# Mutating a minibinder against a DinB family protein

The target is a DinB family protein from Flavobacterium sp.

Target sequence: MSQNFLITTSLRNWEEQNKRLLNLVDYLSDEQLKSEIAPTKNTGIYLLGHLAAINYGMIVLFGLAENPQPQLDTIFLFNADKAITHNYKVSNLREVLTQSIKDLGEKLKLLTDLDWLDRHNNISVEEFKTQPHRNKINVLVNRTLHLSYHLGQLSLLKK

Starting binder sequence: SKQDVFKKIVRLFFDGGPTKKEVEELVEKLGKEFAKEIEEAKKRDKESPEKVKELRRRYADTVKLLRELRKKDLSPFLDTSELYKLMFGEV

This is the structural model for those sequences.
Amino acid sequence: MSQNFLITTSLRNWEEQNKRLLNLVDYLSDEQLKSEIAPTKNTGIYLLGHLAAINYGMIVLFGLAENPQPQLDTIFLFNADKAITHNYKVSNLREVLTQSIKDLGEKLKLLTDLDWLDRHNNISVEEFKTQPHRNKINVLVNRTLHLSYHLGQLSLLKK
Amino acid sequence: SKQDVFKKIVRLFFDGGPTKKEVEELVEKLGKEFAKEIEEAKKRDKESPEKVKELRRRYADTVKLLRELRKKDLSPFLDTSELYKLMFGEV
């Protein structure tokens, strides 16, 4: 367990928001998740894949493992909703999202307190000297905010 | 490539948002990528004036989106599908 209270608080917040995400996704029907969150906007399916892609992207960003599902980036992050033909069903994406949260959570336990304060892989040592806030704990907090943003979007699918 | 610029935009906006300097660097990189596309369009098709006009509009709209999100401190609310459609066109 980390001895740094700010690190442990940030991890708890990330875990709590993911728990709320999974509870909401479980509450929503397959038909609701197939729907657009608003006219012309992303579907629930796209957002589930998007969040899973972001989780696996964090594992890579922190240098913890290779991305085990790189096709998620192509389908749900680096292309618009519906731009890539795919065969994922809602049930598949529920499972992928859940597994991505579990896989990331296990990998985050490998980081020491000093690791959390180090730069992430997308910022150079030189850039980090002038931008020391671009460390791994900052990414965790920003991804928690991003997750909460999409949680709010997904809640629009409730009836 | 334009795809590489897209990936960098996504990373910077999710990593706490770009600085003003970083946005202007992205604008410059986007400009170079759109300029390449405009020159390619001029070489390929005698109907290139409409394609060139569209590419210029998409460049301008993309730049406006990035600058407004940063200026208003709304970087976490970048919609990657919207950004994709601006940069690459409707799907």
């Amino acid at each position: 367990m980390s001895q740094n209270f700010l690190i442990t608080t940030s991890l708890r917040n990330w875990e709590e928001q993911n728990k709320r995400l999974l509870n909401l996704v479980d509450y929503l029907s397959d038909e609701q998740l197939k729907s657009e969150i608003a006219p012309t906007k992303n579907t629930g399916i796209y957002l589930l894949g998007h969040l899973a892609a972001i989780n696996y992207g964090m594992i890579v960003l922190f240098g913890l493992a290779e991305n085990p599902q790189p096709q998620l980036d192509t389908i749900f992050l680096f292309n618009a909703d519906k731009a890539i033909t795919h065969n994922y069903k809602v049930s598949n994406l529920r499972e992928v999202l859940t597994q991505s949260i579990k896989d990331l959570g296990e990998k985050l336990k490998l980081l020491t307190d000093l690791d959390w304060l180090d730069r992430h892989n997308n910022i150079s040592v030189e850039e980090f000297k002038t931008q020391p806030h671009r460390n791994k704990i900052n990414v965790l907090v920003n991804r928690t905010l991003h997750l909460s943003y999409h949680l709010g979007q997904l809640s629009l699918l409730k009836k | 490539s334009k795809q590489d610029v897209f990936k960098k935009i996504v990373r910077l906006f999710f990593d706490g948002g770009p600085t003003k300097k970083e946005v202007e660097e992205l604008v410059e990189k986007l400009g170079k990528e759109f300029a390449k596309e405009i020159e390619e369009a001029k070489k390929r098709d005698k109907e290139s004036p409409e394609k060139v006009k569209e590419l210029r509009r998409r460049y301008a709209d993309t730049v406006k989106l990035l600058r407004e999100l940063r200026k208003k401190d709304l970087s976490p609310f970048l919609d990657t599908s919207e950004l994709y459609k601006l940069m690459f066109g409707e799907v």

Every structure and binding outcome described here is computed rather than measured.

Round 1. Applied to the starting binder, F14L with R70Y is predicted to be highly beneficial for binding. In helix 1, F14 packs against target I54 and H146 and hydrogen-bonds through its backbone to target R143. The smaller leucine gives up that bond but packs against all three residues, so it may fit this site more comfortably. Position 70, in helix 3, makes no lasting target contact as either residue, though it could matter through the fold. The credit cannot be divided, and the double mutant becomes the reference.

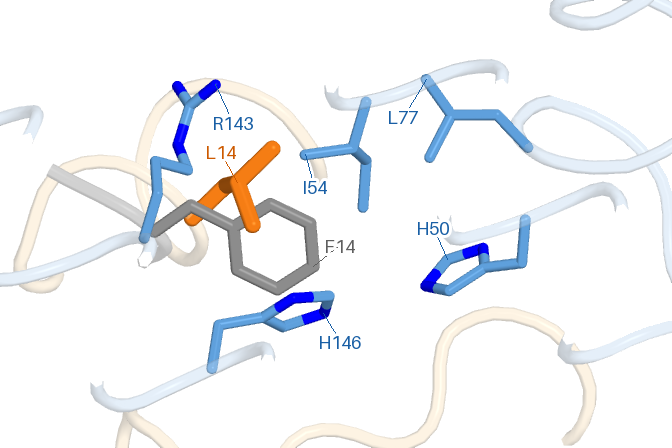
F14L beside target H50, I54, L77, R143 and H146, with the old side chain gray, the new one orange and target residues blue. Throughout, dashed lines are the polar contacts of just the one model drawn; the text follows the consensus of the predictions, so the two can differ.

Round 2. Judged against the reference, P18I with D73N confers improved predicted binding. Both are loop positions: residue 18 only grazes target R134 before and after, and residue 73 has no persistent target contact. The differences appear elsewhere. Binder L14 trades its packing for a backbone hydrogen bond to target R143, the backbone of binder G17 gains a bond to target H133, and binder F77 packs against target L145. Removing the proline may let the loop settle differently. Both mutations are carried forward.

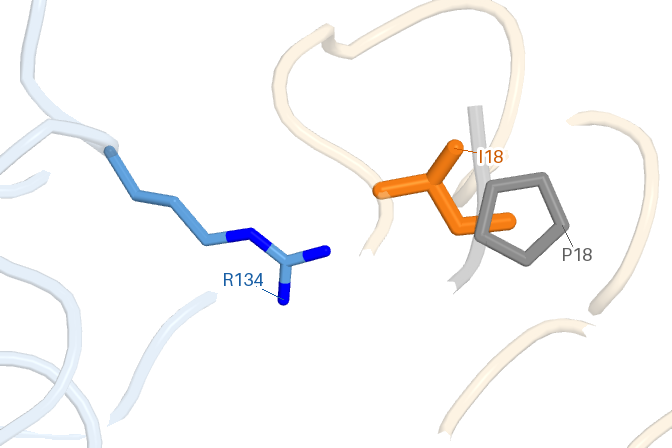
P18I beside target R134.

Round 3. With E28D and R44K on the binder, predicted affinity decreases relative to the reference. Both swaps conserve charge, one in helix 2 and one in a loop, and neither position holds a target contact in either form. Binder L14 and P76 even gain packing against target H146 and L145, respectively, so the contacts do not explain the decline. The reference stands.

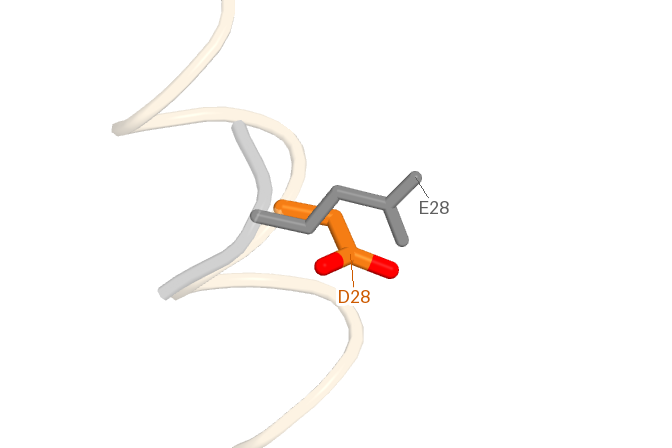
E28D, with no target residue near enough to be drawn.

Round 4. S81Q with K85R renders the binder much less potent in the prediction. In helix 4, S81 hydrogen-bonds to target N42 and the backbone of target D81, while packing against target Y46 and A80. Glutamine keeps N42 and A80 but loses Y46 and D81, suggesting that the site suits a short polar side chain. Binder K85 rests on target A80, whereas arginine only brushes target T40 and K41. Binder D79 also loses its bond to target N42. Neither mutation is kept.

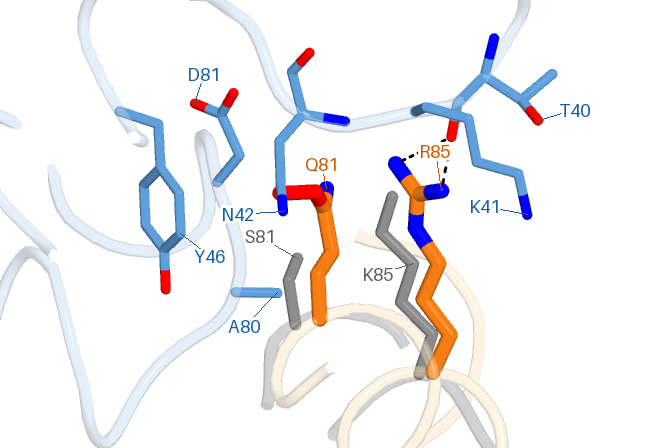
S81Q and K85R with target T40, K41, N42, Y46, A80 and D81.

Round 5. After L14F and I18M, modelled binding is sharply reduced. The restored phenylalanine keeps the backbone bond to target R143 and adds packing against target I54, R143 and H146. Methionine, like isoleucine, scarcely reaches target R134. Meanwhile binder S81 loses its packing on target Y46, so the larger ring may be accommodated at a cost elsewhere. This agrees with round 1 in favoring leucine, although neither round isolates position 14. The reference is unchanged.

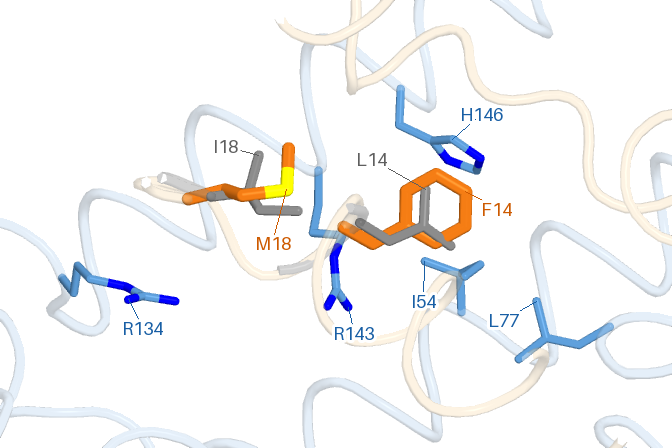
L14F and I18M with target I54, L77, R134, R143 and H146.

Round 6. The helix 4 pair T80F and Y84M is predicted to be strongly detrimental to binding. Binder T80 packs against target H50, while phenylalanine finds no stable contact, perhaps because it is too large to sit there. Methionine preserves the packing of Y84 against target N79 and A80. Binder G17, D79 and S81 lose their respective contacts with target H133, N42 and Y46, which suggests a disturbance extending beyond the mutated sites. Both mutations are dropped.

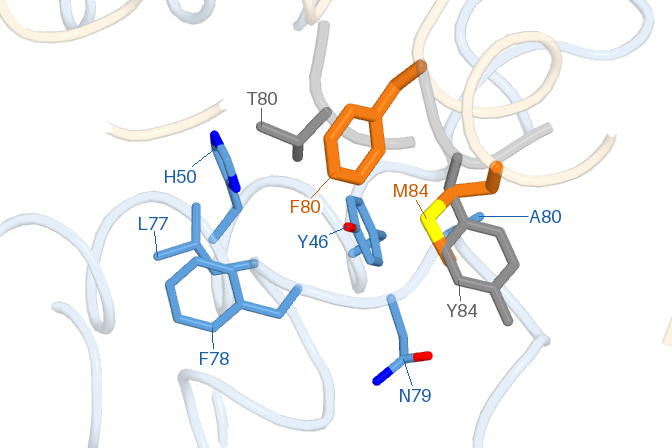
Y84M and T80F with target Y46, H50, L77, F78, N79 and A80.

Round 7. Compared with the reference, G17E with E22S confers diminished predicted binding. The loop residue G17 uses its backbone to hydrogen-bond to target H133 and R134, and E22 in helix 2 forms a salt bridge with that same arginine. In the variant, S22 makes no lasting contact and E17 takes over the salt bridge, also engaging target H120. The backbone bonds are gone, however, as is the packing of binder D15 on H120. Relocating the charge apparently fails to make up for these losses, and the reference stays.

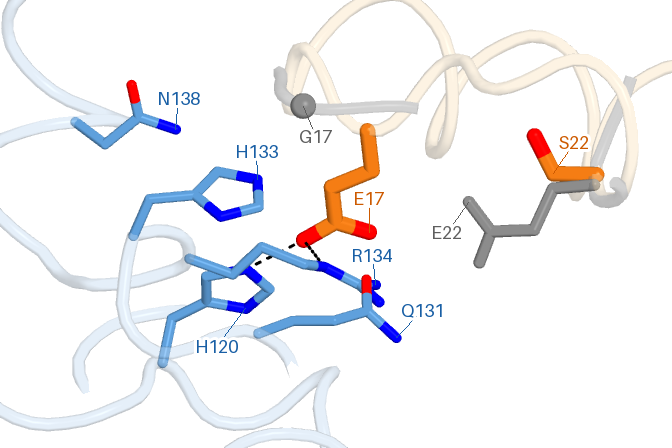
G17E and E22S with target H120, Q131, H133, R134 and N138.

Round 8. For the variant carrying V10T and L14N, expected affinity falls far below the reference. The model cannot place this binder reliably, so there are no new contacts to read. In the reference, V10 packs against target L77 and F78, and L14 lies one turn further along helix 1, bonded through its backbone to target R143. Making both side chains polar probably undermines a hydrophobic face of the helix. Neither change is retained.

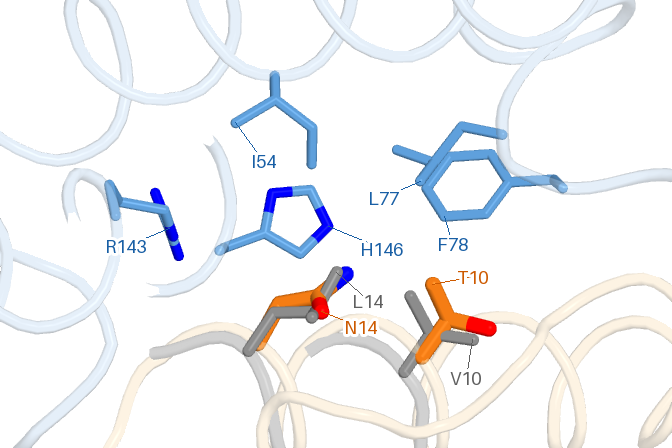
L14N and V10T with target I54, L77, F78, R143 and H146.

Round 9. G31P with A35G makes the binder more potent, according to the prediction. Both lie in helix 2, without sustained target contact before or after. Proline and glycine usually disfavor a helix, so a small reshaping of the scaffold is plausible. Binder P76 gains a backbone hydrogen bond to target H146 and packing against target L145, and binder L14 packs against H146. The same packing gains accompanied the declines in rounds 3 and 4, making the hydrogen bond the more distinctive feature. This variant becomes the reference.

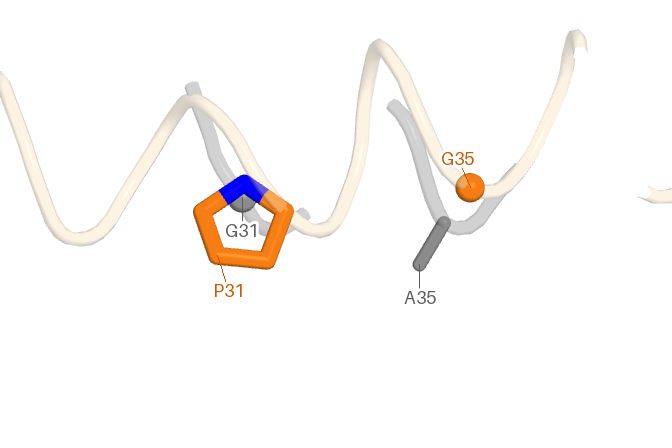
G31P and A35G, with no target residue within drawing range.

Round 10. Following D15W and T19Q, computed binding drops steeply. In helix 1, D15 packs against target L61 and H120, hydrogen-bonds to target N122 and forms a salt bridge with target R143. Tryptophan packs broadly, reaching target R134, but supplies neither polar interaction. Loop residue 19 moves from grazing target Q131 and R134 to packing on target H133. Despite new backbone bonds from binder L14 and G16, binder P76, D79 and K85 lose hydrogen bonds. Bulk appears to be a poor substitute for the carboxylate, and the pair is discarded.

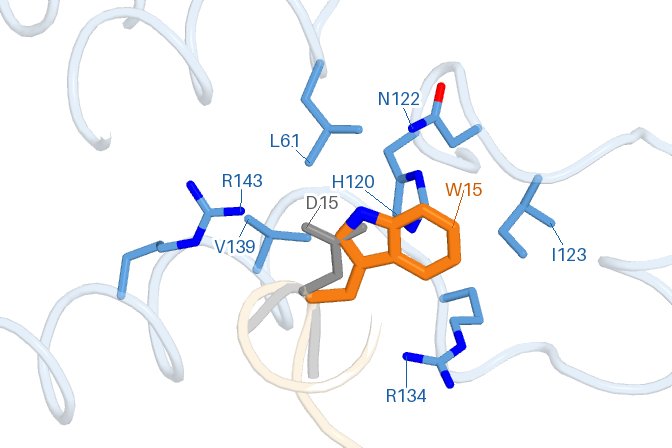
D15W among target L61, H120, N122, I123, R134, V139 and R143.

Round 11. Introducing K7I and E22I is predicted to harm binding severely, and no dependable binding arrangement emerges. In the reference, K7 in helix 1 packs against target F78, presumably through its long aliphatic stem, and E22 pairs with target R134. Isoleucine shortens the reach of the first and removes the charge of the second. As in round 7, losing E22 accompanies a decline, though again alongside another mutation. The reference holds.

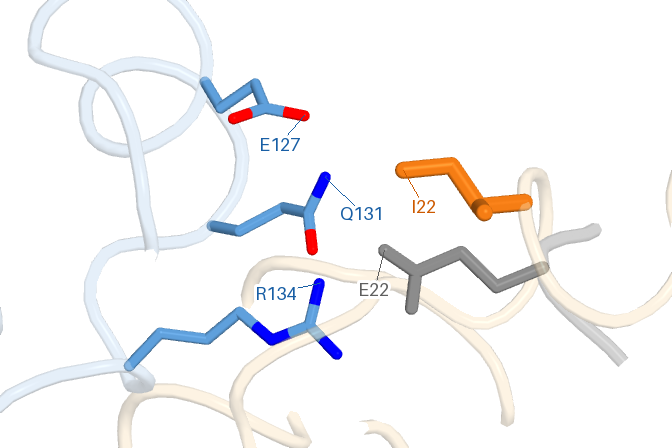
E22I near target E127, Q131 and R134, with the variant overlaid on the earlier design's pose.

Round 12. Set against the reference, R11K with L14I gives weaker predicted binding. In helix 1, lysine gains packing against target F78 where arginine had no regular contact. Isoleucine, however, only skims target I54 and R143, losing leucine's backbone bond to R143 and its packing on target H146. Binder P76 also loses its hold on target L145 and H146, and binder D79 its bond to target N42. Side-chain shape seems to matter at position 14, beyond hydrophobicity alone. Neither mutation is adopted.

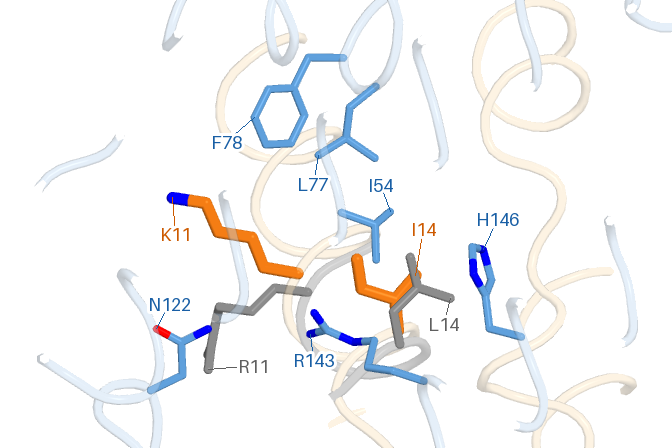
L14I and R11K with target I54, L77, F78, N122, R143 and H146.

Round 13. With D15E and S81V, modelled affinity is greatly decreased, and the binder's placement is too uncertain to assign contacts. Glutamate keeps the charge of D15 but extends it, possibly spoiling the fit to target N122 and R143. Valine lacks the serine hydroxyl that can hydrogen-bond to target N42 and D81. Either could be responsible, and both are set aside.

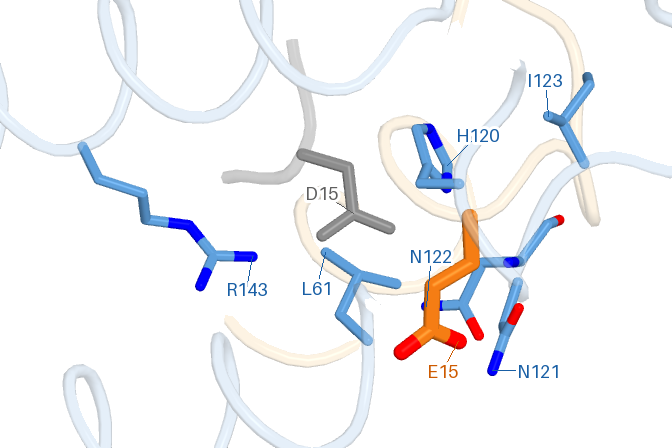
D15E near target L61, H120, N121, N122, I123 and R143, with the variant superposed on the earlier design's pose.

Round 14. F6W with T80L leaves the binder far less potent in the model. In helix 1, tryptophan keeps the packing of F6 against target F78 and adds a hydrogen bond to that residue's backbone. Leucine at 80, like phenylalanine in round 6, loses the contact with target H50, again suggesting limited room. Binder D15 gains a backbone bond to target N142, but binder P76 disengages from target N142, L145 and H146. The tryptophan's own effect is unresolved, and the reference remains.

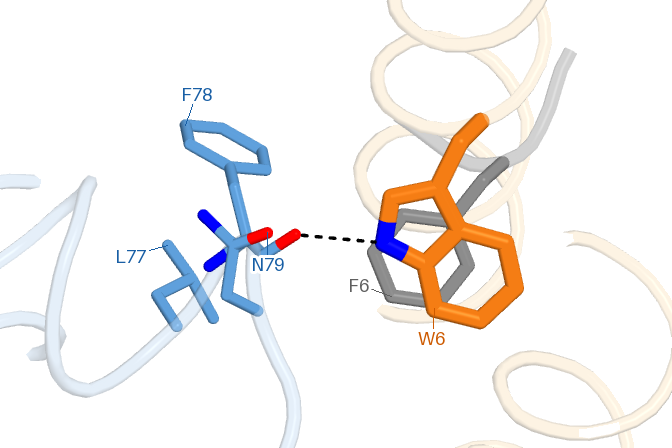
F6W beside target L77, F78 and N79.

Round 15. After R11F and Y70R, predicted binding is much reduced. Phenylalanine packs against target F78, a contact R11 lacks, but as in round 12 this comes with no overall benefit. Position 70 again has no stable target contact. Binder D15 exchanges its bond to target N122 for interactions with target H120 and R134, while binder P76 and D79 lose contacts with target N142 and Q153, respectively. Together with round 1, this is compatible with an indirect role for Y70, without proving one. The pair is not kept.

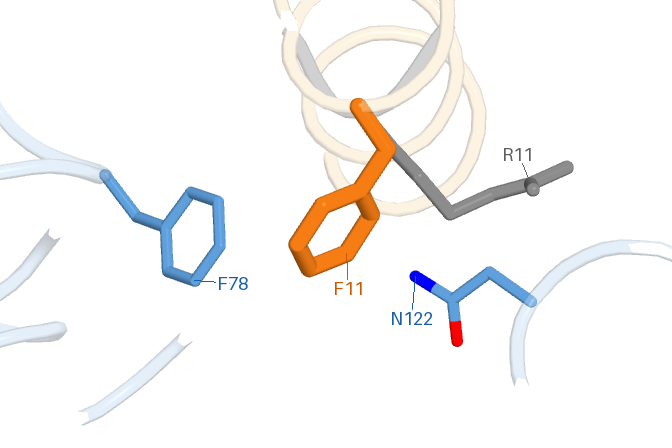
R11F beside target F78 and N122.

The best design is the one from round 9, carrying F14L, P18I, G31P, A35G, R70Y and D73N. It is predicted to bind far better than the starting binder, with a confidently modelled interface.

Final binder sequence: SKQDVFKKIVRLFLDGGITKKEVEELVEKLPKEFGKEIEEAKKRDKESPEKVKELRRRYADTVKLLRELYKKNLSPFLDTSELYKLMFGEV

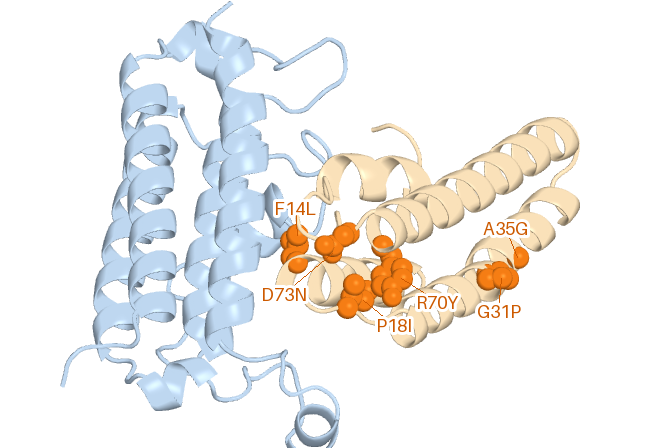
The whole final complex, with the target pale blue, the binder pale orange and side chains that differ from the start as orange spheres.

The predictions favor a binder whose helix 1 presents F6, the stem of K7 and V10 to the hydrophobic patch at target L77 and F78, followed by leucine at 14 against target H146. They favor aspartate at 15 for target N122 and R143, glycine at 17 for backbone bonds to target H133 and R134, and glutamate at 22 to pair with R134.

Further along the binder, P76 and F77 cover target N142, L145, H146 and Y149, and D79 hydrogen-bonds to target N42 and Q153. Helix 4 does best with small hydroxyl-bearing residues, T80 against target H50 and S81 beside target N42, Y46 and D81. Binder E82 pairs with target K41, while binder Y84 and K85 pack on target A80.

Since the mutations all came in pairs, these preferences are inferences. With that caveat, the predictions argue against enlarging binder positions 15, 80 or 81, making 10 and 14 polar, replacing leucine 14 with an aromatic or β-branched residue, or removing the charge at 22. Extra local contacts often accompany weaker predicted binding when established hydrogen bonds are lost, and positions away from the target can matter too, probably by changing how the interface is presented.